Researcher: How does a binder cover a mostly helical surface where acidic side chains lie among amides, a tyrosine, an arginine and exposed hydrocarbon? Burying the greasy parts is favorable, but each polar group taken out of water needs something in return. That is the problem posed by this type II toxin-antitoxin system HicA family toxin from Rhodocyclales.

The target sequence is: MSNKAKQVARLRSLPADFTWDEATRLLKLCGFEQLKSKGGSGRKFRHGSGVKFFAHEPHPEPILKKYALEDLIEALQNAGEIE

The starting binder, a nanobody, is: QVQLQESGGGLVQPGGSLRLSCAASGDISSFKALGWYRQSPGKQRELVATIFSSGNTLHVYSVKGRFTISRENAKNAWYLQMNSLKPEDTGVYYCHARDNDAKESWGQGTQVTVSS

This is the structural model for those sequences.
Amino acid sequence: MSNKAKQVARLRSLPADFTWDEATRLLKLCGFEQLKSKGGSGRKFRHGSGVKFFAHEPHPEPILKKYALEDLIEALQNAGEIE
Amino acid sequence: QVQLQESGGGLVQPGGSLRLSCAASGDISSFKALGWYRQSPGKQRELVATIFSSGNTLHVYSVKGRFTISRENAKNAWYLQMNSLKPEDTGVYYCHARDNDAKESWGQGTQVTVSS
């Protein structure tokens, strides 16, 4: 099973311990690039198709909330990278 | 503030079907995500399915292929069609809505029991 496929399977289980590093790695594997940010915790990503994803980098714990995981899944679906 | 009310729960045999309905007191077209969660005895509430404002859906692995979420904006309602029910699907099912500011609204819950 590919690293992308393993990460997608993990994300779809909506785990309570999904990290920011896991999210950014998965976005990169799926063809998103991180755009420059200007202060604050907001982070922006763009896919070659034009699909964008925005999230706040979590602090102090690097763990994403479930709604952020849902939104990440939707962004990957919109980009055509997952079903 | 939007109020949510579930209906359609009950007792059903394994392999059976139920359709849950969530009725909202106001316009649902502006919510980012509409969903269903469930809570089994002794466990935490878990996501079952979500339908996004884009029309995309998300079903957790354990229900994919058996449950289908849908929405009717004109009726301010969304639904969970549950087919091929199993005893492990037993629990209290809650409808859920999340707006663009990540503010959540929850229903009161409806019991689903899958038992012979």

Modeller: Every structure and outcome here comes from computation, with nothing measured in an experiment. Numbering runs sequentially along each chain, without an antibody scheme.

In the starting model, binder K32 in CDR1 forms a salt bridge with target E74. In CDR2, F52 lies against target E70 and E74, S54 hydrogen-bonds to E74, N56 and T57 between them engage target Q77 and N78, and L58 touches target I73. In CDR3, R98 pairs with target E70 and D71, and both R98 and A102 rest on target Y67. From the framework, L47 meets target L14, while K64 sits near the similarly charged target R12.

Researcher: Taking that design as the reference, what does S54R in CDR2 do?

Modeller: Predicted affinity increases. The serine's hydrogen bond to target E74 goes, and the longer arginine lies against target N78 and hydrogen-bonds to it. Binder N56 switches its own hydrogen bond from N78 to target Q77, and binder L58 picks up target L14. The gain may come from giving both target amides a side-chain partner. This variant becomes the reference.

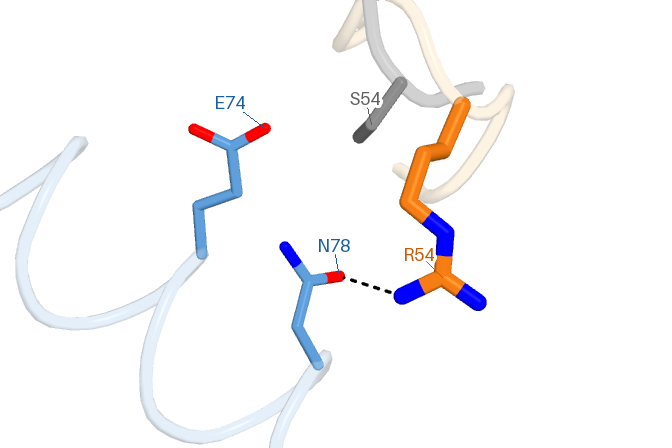
S54R is shown with the old side chain in gray, the new one in orange, and target E74 and N78 in blue. Throughout, dashed lines are the polar contacts of just the one model drawn; the discussion ignores those that don't recur across predictions.

Researcher: What about L58F, further along CDR2?

Modeller: It lowers predicted affinity. Leucine touches target L14 and I73, and phenylalanine keeps both while adding target R12. The contacts alone don't explain the decrease. The reference keeps its leucine.

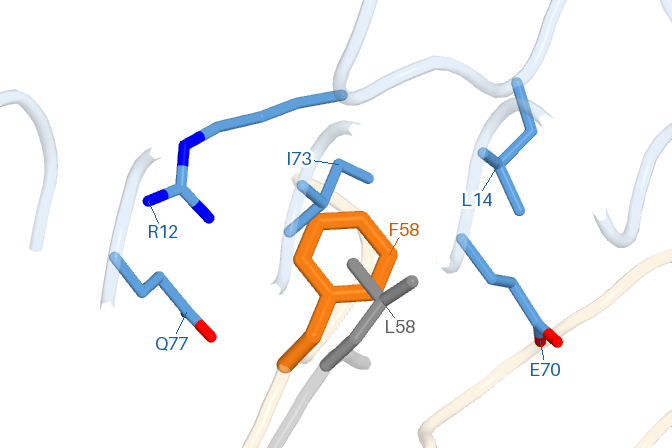
L58F is shown with target R12, L14, E70, I73 and Q77.

Researcher: How does A102H in CDR3 fare?

Modeller: Predicted affinity goes up. Both residues rest against target Y67, but histidine offers a flat, polar ring that plausibly suits a tyrosine better than a methyl group does. Elsewhere, binder K32 gains a salt bridge to target D71, binder L58 trades target L14 for R12, and binder K64 is no longer close to that arginine's positive charge. These shifts may contribute too. A102H joins S54R in the reference.

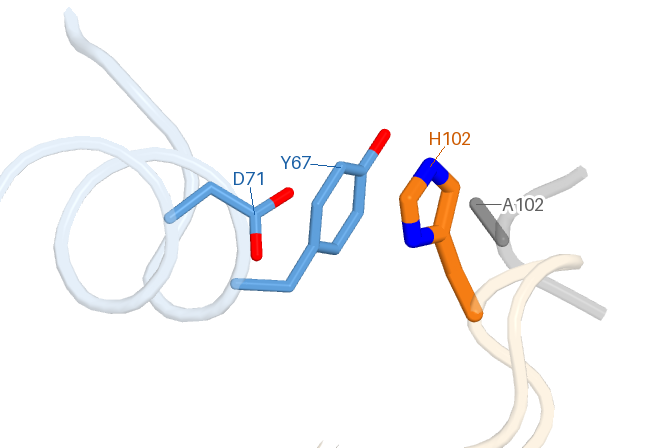
A102H appears beside target Y67 and D71.

Researcher: And H102T at the same position?

Modeller: That gives a decrease in predicted affinity. Threonine still touches target Y67, but its small, branched side chain probably matches the tyrosine less well than a ring. Binder K64 also returns to the neighborhood of target R12. H102 stays.

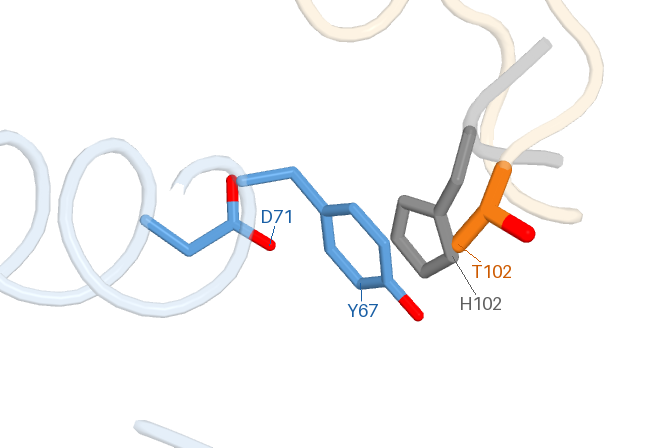
H102T is drawn with target Y67 and D71.

Researcher: What happens with F52L in CDR2?

Modeller: Predicted affinity falls sharply. Leucine lies against target E70 and E74, as phenylalanine does, but the polar network around it changes. Binder K32 loses its salt bridges to target D71 and E74, and binder T50 loses a hydrogen bond to E70. New contacts from binder R54 and N56 to E74, and from N56 to target N78, do not compensate. The broad ring may hold the target helix at a spacing that suits the neighboring polar groups. F52 is kept.

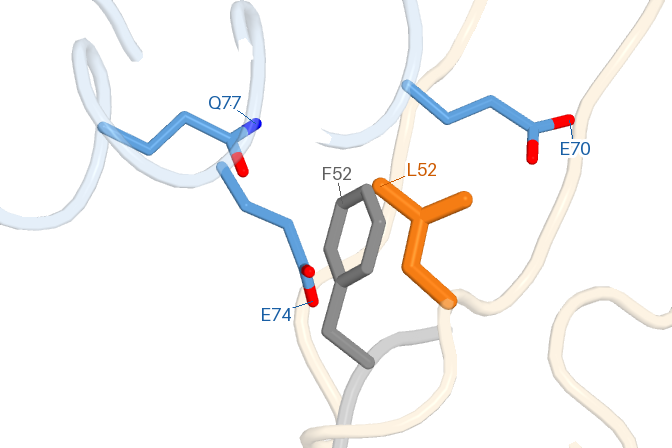
F52L is shown against target E70, E74 and Q77.

Researcher: What does L58F do on the reference that carries H102?

Modeller: Here predicted affinity increases. In this background leucine touches target R12 and I73 but misses L14, whereas phenylalanine spans them all. The gain comes even though binder K64 is again near R12. In the A102 background leucine already reaches L14, so the ring may help only when it restores that hydrophobic contact. The same edit can thus go either way, depending on a residue in another loop. The reference now carries S54R, L58F and A102H.

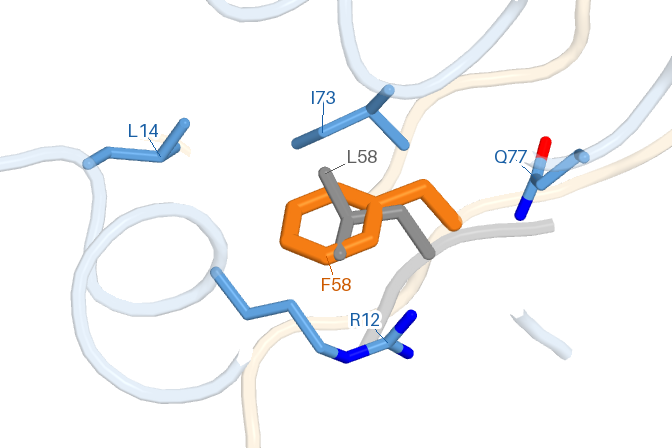
L58F appears with target R12, L14, I73 and Q77.

Researcher: How about F58Y, which adds a hydroxyl to that ring?

Modeller: There is a large decrease in predicted affinity. Tyrosine stays against target R12 and I73 and hydrogen-bonds to the R12 backbone, but it loses target L14. Binder Y37 also gains a hydrogen bond to target K66. Interface hydrogen bonds replace bonds to water, so their net value may be too small to repay the lost hydrophobic contact. F58 remains.

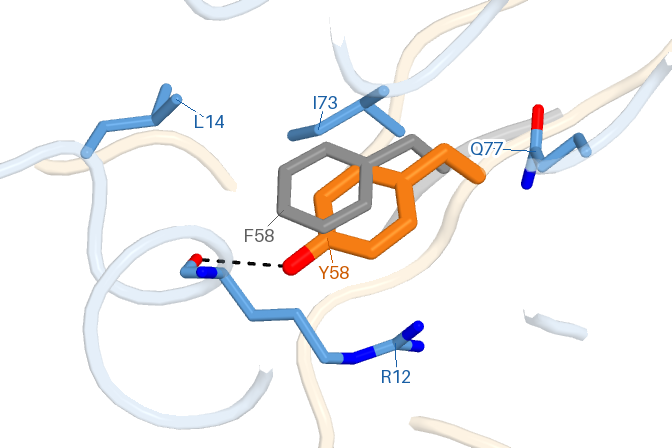
F58Y is drawn among target R12, L14, I73 and Q77.

Researcher: Back in CDR3, what comes of H102M?

Modeller: Predicted affinity drops steeply. Histidine rests on target Y67, but the methionine variant has no reliably placed complex, so its contacts can't be described. One cautious reading is that a flexible hydrophobic chain cannot stand in for the compact polar ring. The reference is unchanged.

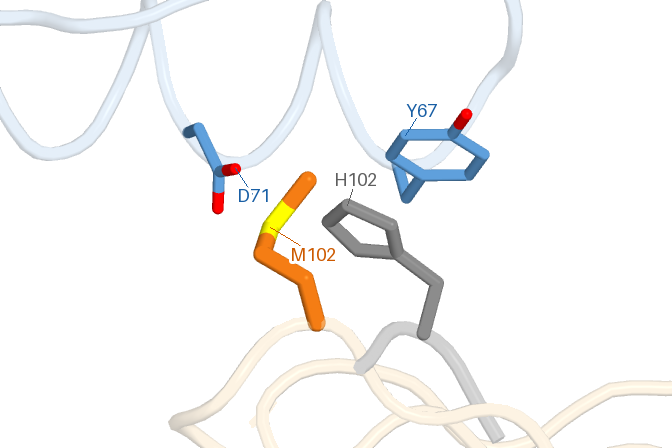
H102M is shown near target Y67 and D71.

Researcher: What is the effect of K32H in CDR1?

Modeller: It greatly decreases predicted affinity. Lysine forms a salt bridge with target E74, its only such partner in the present reference. Histidine is shorter and mostly uncharged at neutral pH, so it would probably not preserve that pairing, although the variant's placement is too uncertain to confirm this. K32 stays.

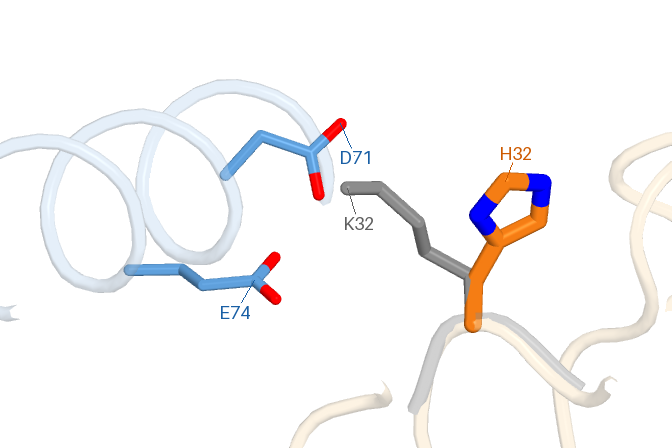
The K32H variant is laid onto the reference's pose, with target D71 and E74 drawn.

Researcher: And K32R?

Modeller: Predicted affinity is much lower here too. Arginine keeps the salt bridge to target E74 and adds one to D71, so the contacts don't account for the loss. Its bulkier, flat charged group may fit less comfortably than lysine's small amino group. Positive charge alone appears insufficient, and the edit is not carried forward.

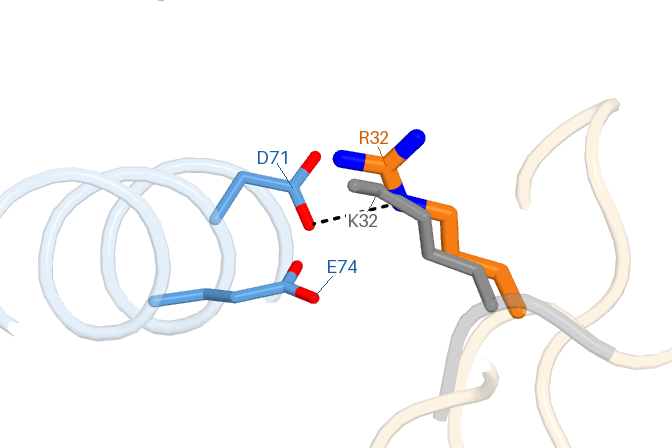
K32R appears alongside target D71 and E74.

Researcher: What does K32A give?

Modeller: A steep fall in predicted affinity. Alanine has neither the reach nor the charge to pair with target E74, and no dependable binding arrangement emerges. Together, the edits here suggest that the position needs lysine's particular combination of length, shape and charge. The reference retains it.

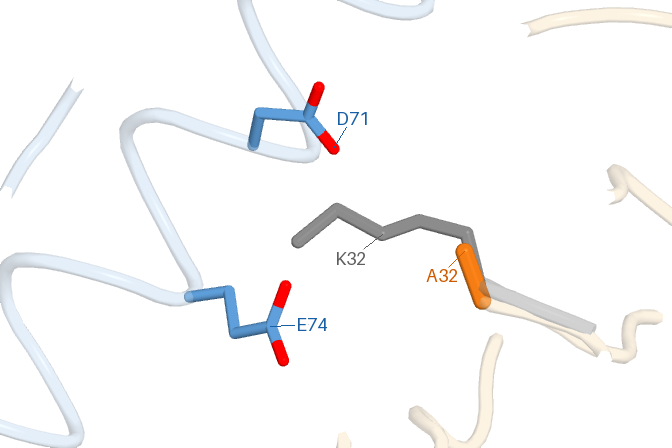
The K32A variant is superimposed on the reference's pose beside target D71 and E74.

Researcher: Returning to CDR2, how does F58D do?

Modeller: Predicted affinity decreases greatly. Aspartate still touches target R12 and I73 and forms a salt bridge with R12, but it gives up L14. Binder Y37 and E104 gain polar contacts with target K66, and binder F52 reaches I73. Meanwhile, binder K32 loses its bridge to target E74, and binder T50 its hydrogen bond to target E70. A charge beside hydrophobic residues, together with the disturbed network, probably costs more than the new pairings return. F58 is kept.

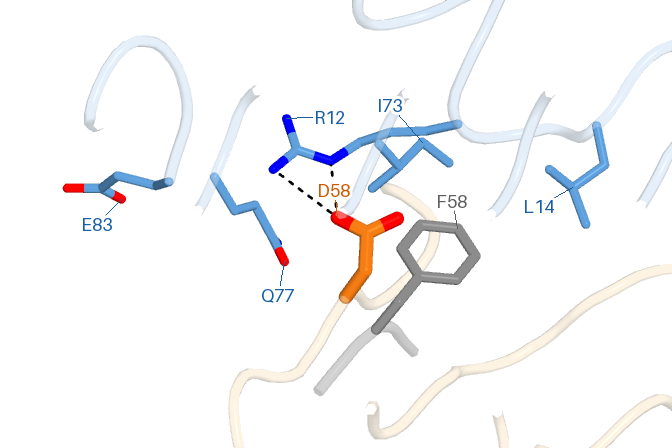
F58D is shown with target R12, L14, I73, Q77 and E83.

Researcher: What about N56L in the same loop?

Modeller: The result is a large drop in predicted affinity. Asparagine hydrogen-bonds to target Q77, while leucine only lies against Q77 and N78. The two side chains are similar in size, so the likely cost is covering target amides without offering them a hydrogen-bond partner. N56 stays.

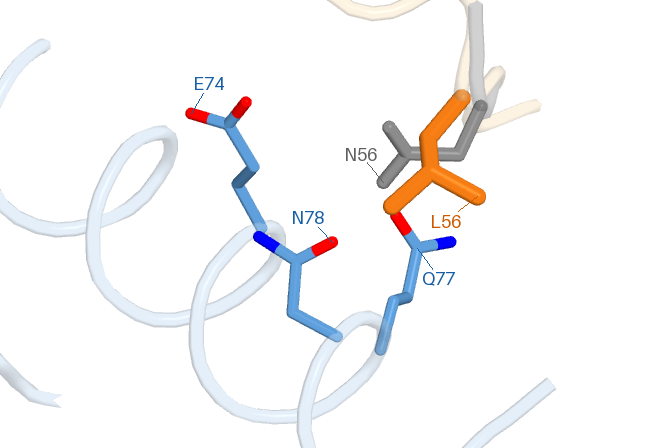
N56L is drawn with target E74, Q77 and N78.

Researcher: What follows from F58G?

Modeller: Predicted affinity falls a long way. Glycine removes the side chain that spans target R12, L14 and I73, and the modelled complex is too uncertain to interpret. Lost hydrophobic contact and a more flexible backbone are both plausible causes. The reference stands.

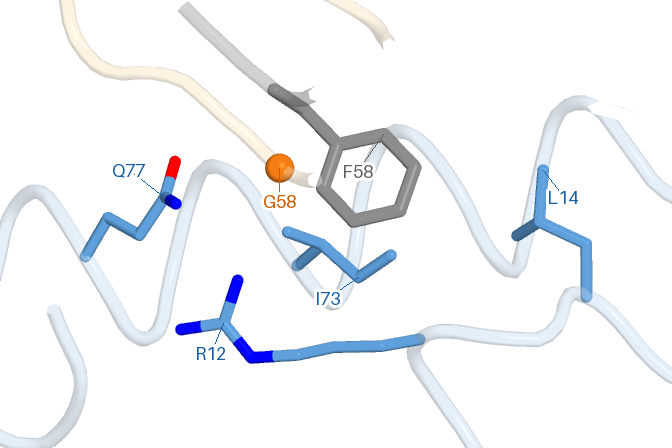
F58G appears with target R12, L14, I73 and Q77.

Researcher: How does A33F in CDR1 turn out?

Modeller: It brings a sharp decrease in predicted affinity. Alanine only grazes target E70, and with phenylalanine the binder finds no trustworthy position. There may be too little room for a ring next to binder K32 and the target's acidic residues, since a light contact need not mean an empty pocket. A33 is retained.

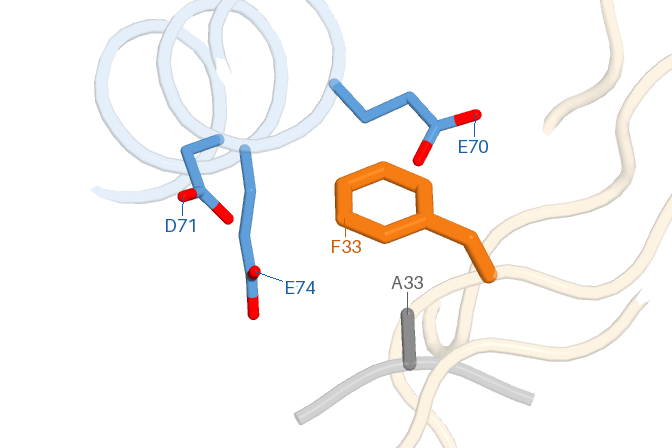
A33F is shown near target E70, D71 and E74.

Researcher: And H102D in CDR3?

Modeller: Predicted affinity decreases by a wide margin. The ring that meets target Y67 is gone, and the variant's contacts can't be assigned reliably. Aspartate may also be repelled by nearby target D71, though charge cannot explain why alanine, threonine and methionine trail histidine as well. H102 stays.

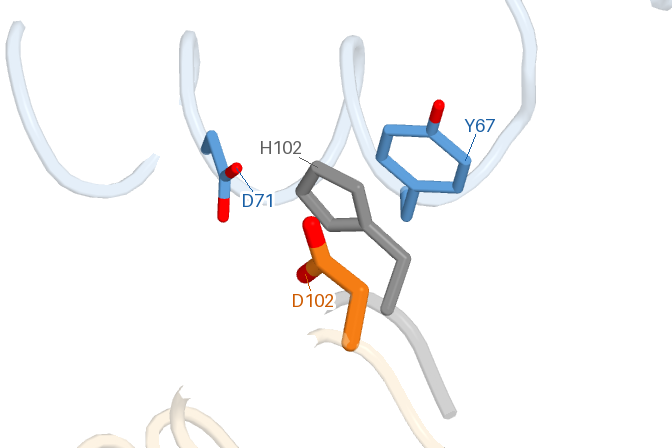
The H102D variant is laid onto the reference's pose, with target Y67 and D71 drawn.

Researcher: Which design comes out best overall?

Modeller: The one carrying S54R, L58F and A102H. Its predicted affinity is far higher than the starting nanobody's, and its interface is modelled with confidence.

Its sequence is: QVQLQESGGGLVQPGGSLRLSCAASGDISSFKALGWYRQSPGKQRELVATIFSRGNTFHVYSVKGRFTISRENAKNAWYLQMNSLKPEDTGVYYCHARDNDHKESWGQGTQVTVSS

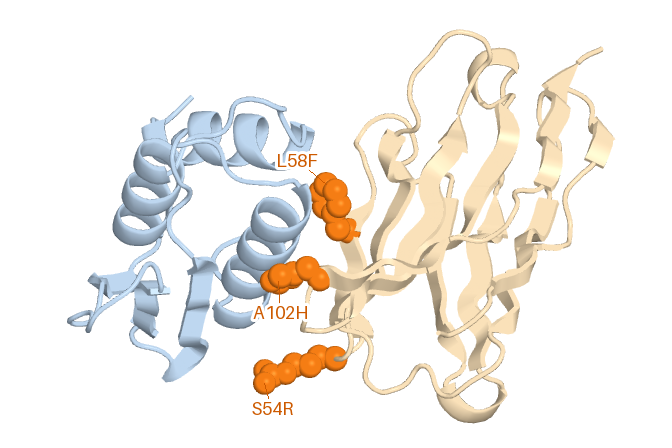
The whole final complex is shown with the target in pale blue, the binder in pale orange, and the side chains that differ from the start as orange spheres.

Researcher: So what does this target want from a binder?

Modeller: At the target's acidic patch of E70, D71 and E74, the predictions favor lysine at binder position 32, phenylalanine at 52 and a small residue at 33. Binder T50 and R98 also engage that patch, though no variant tests them. Toward target Q77 and N78, they favor hydrogen-bonding side chains, with asparagine at binder position 56 and arginine at 54, although the arginine's contact with N78 is not evident in the final model. Binder position 102 does best with histidine against target Y67. With that in place, position 58 does best with phenylalanine across target R12, L14 and I73.

The predictions disfavor replacing binder K32, even with arginine, swapping the rings at 52 or 102 for the non-aromatic residues tried, adding bulk at 33, making 56 hydrophobic, or giving 58 a hydroxyl, a negative charge or no side chain. They favor side chains that suit their surroundings, and an extra salt bridge or hydrogen bond does not by itself raise predicted affinity.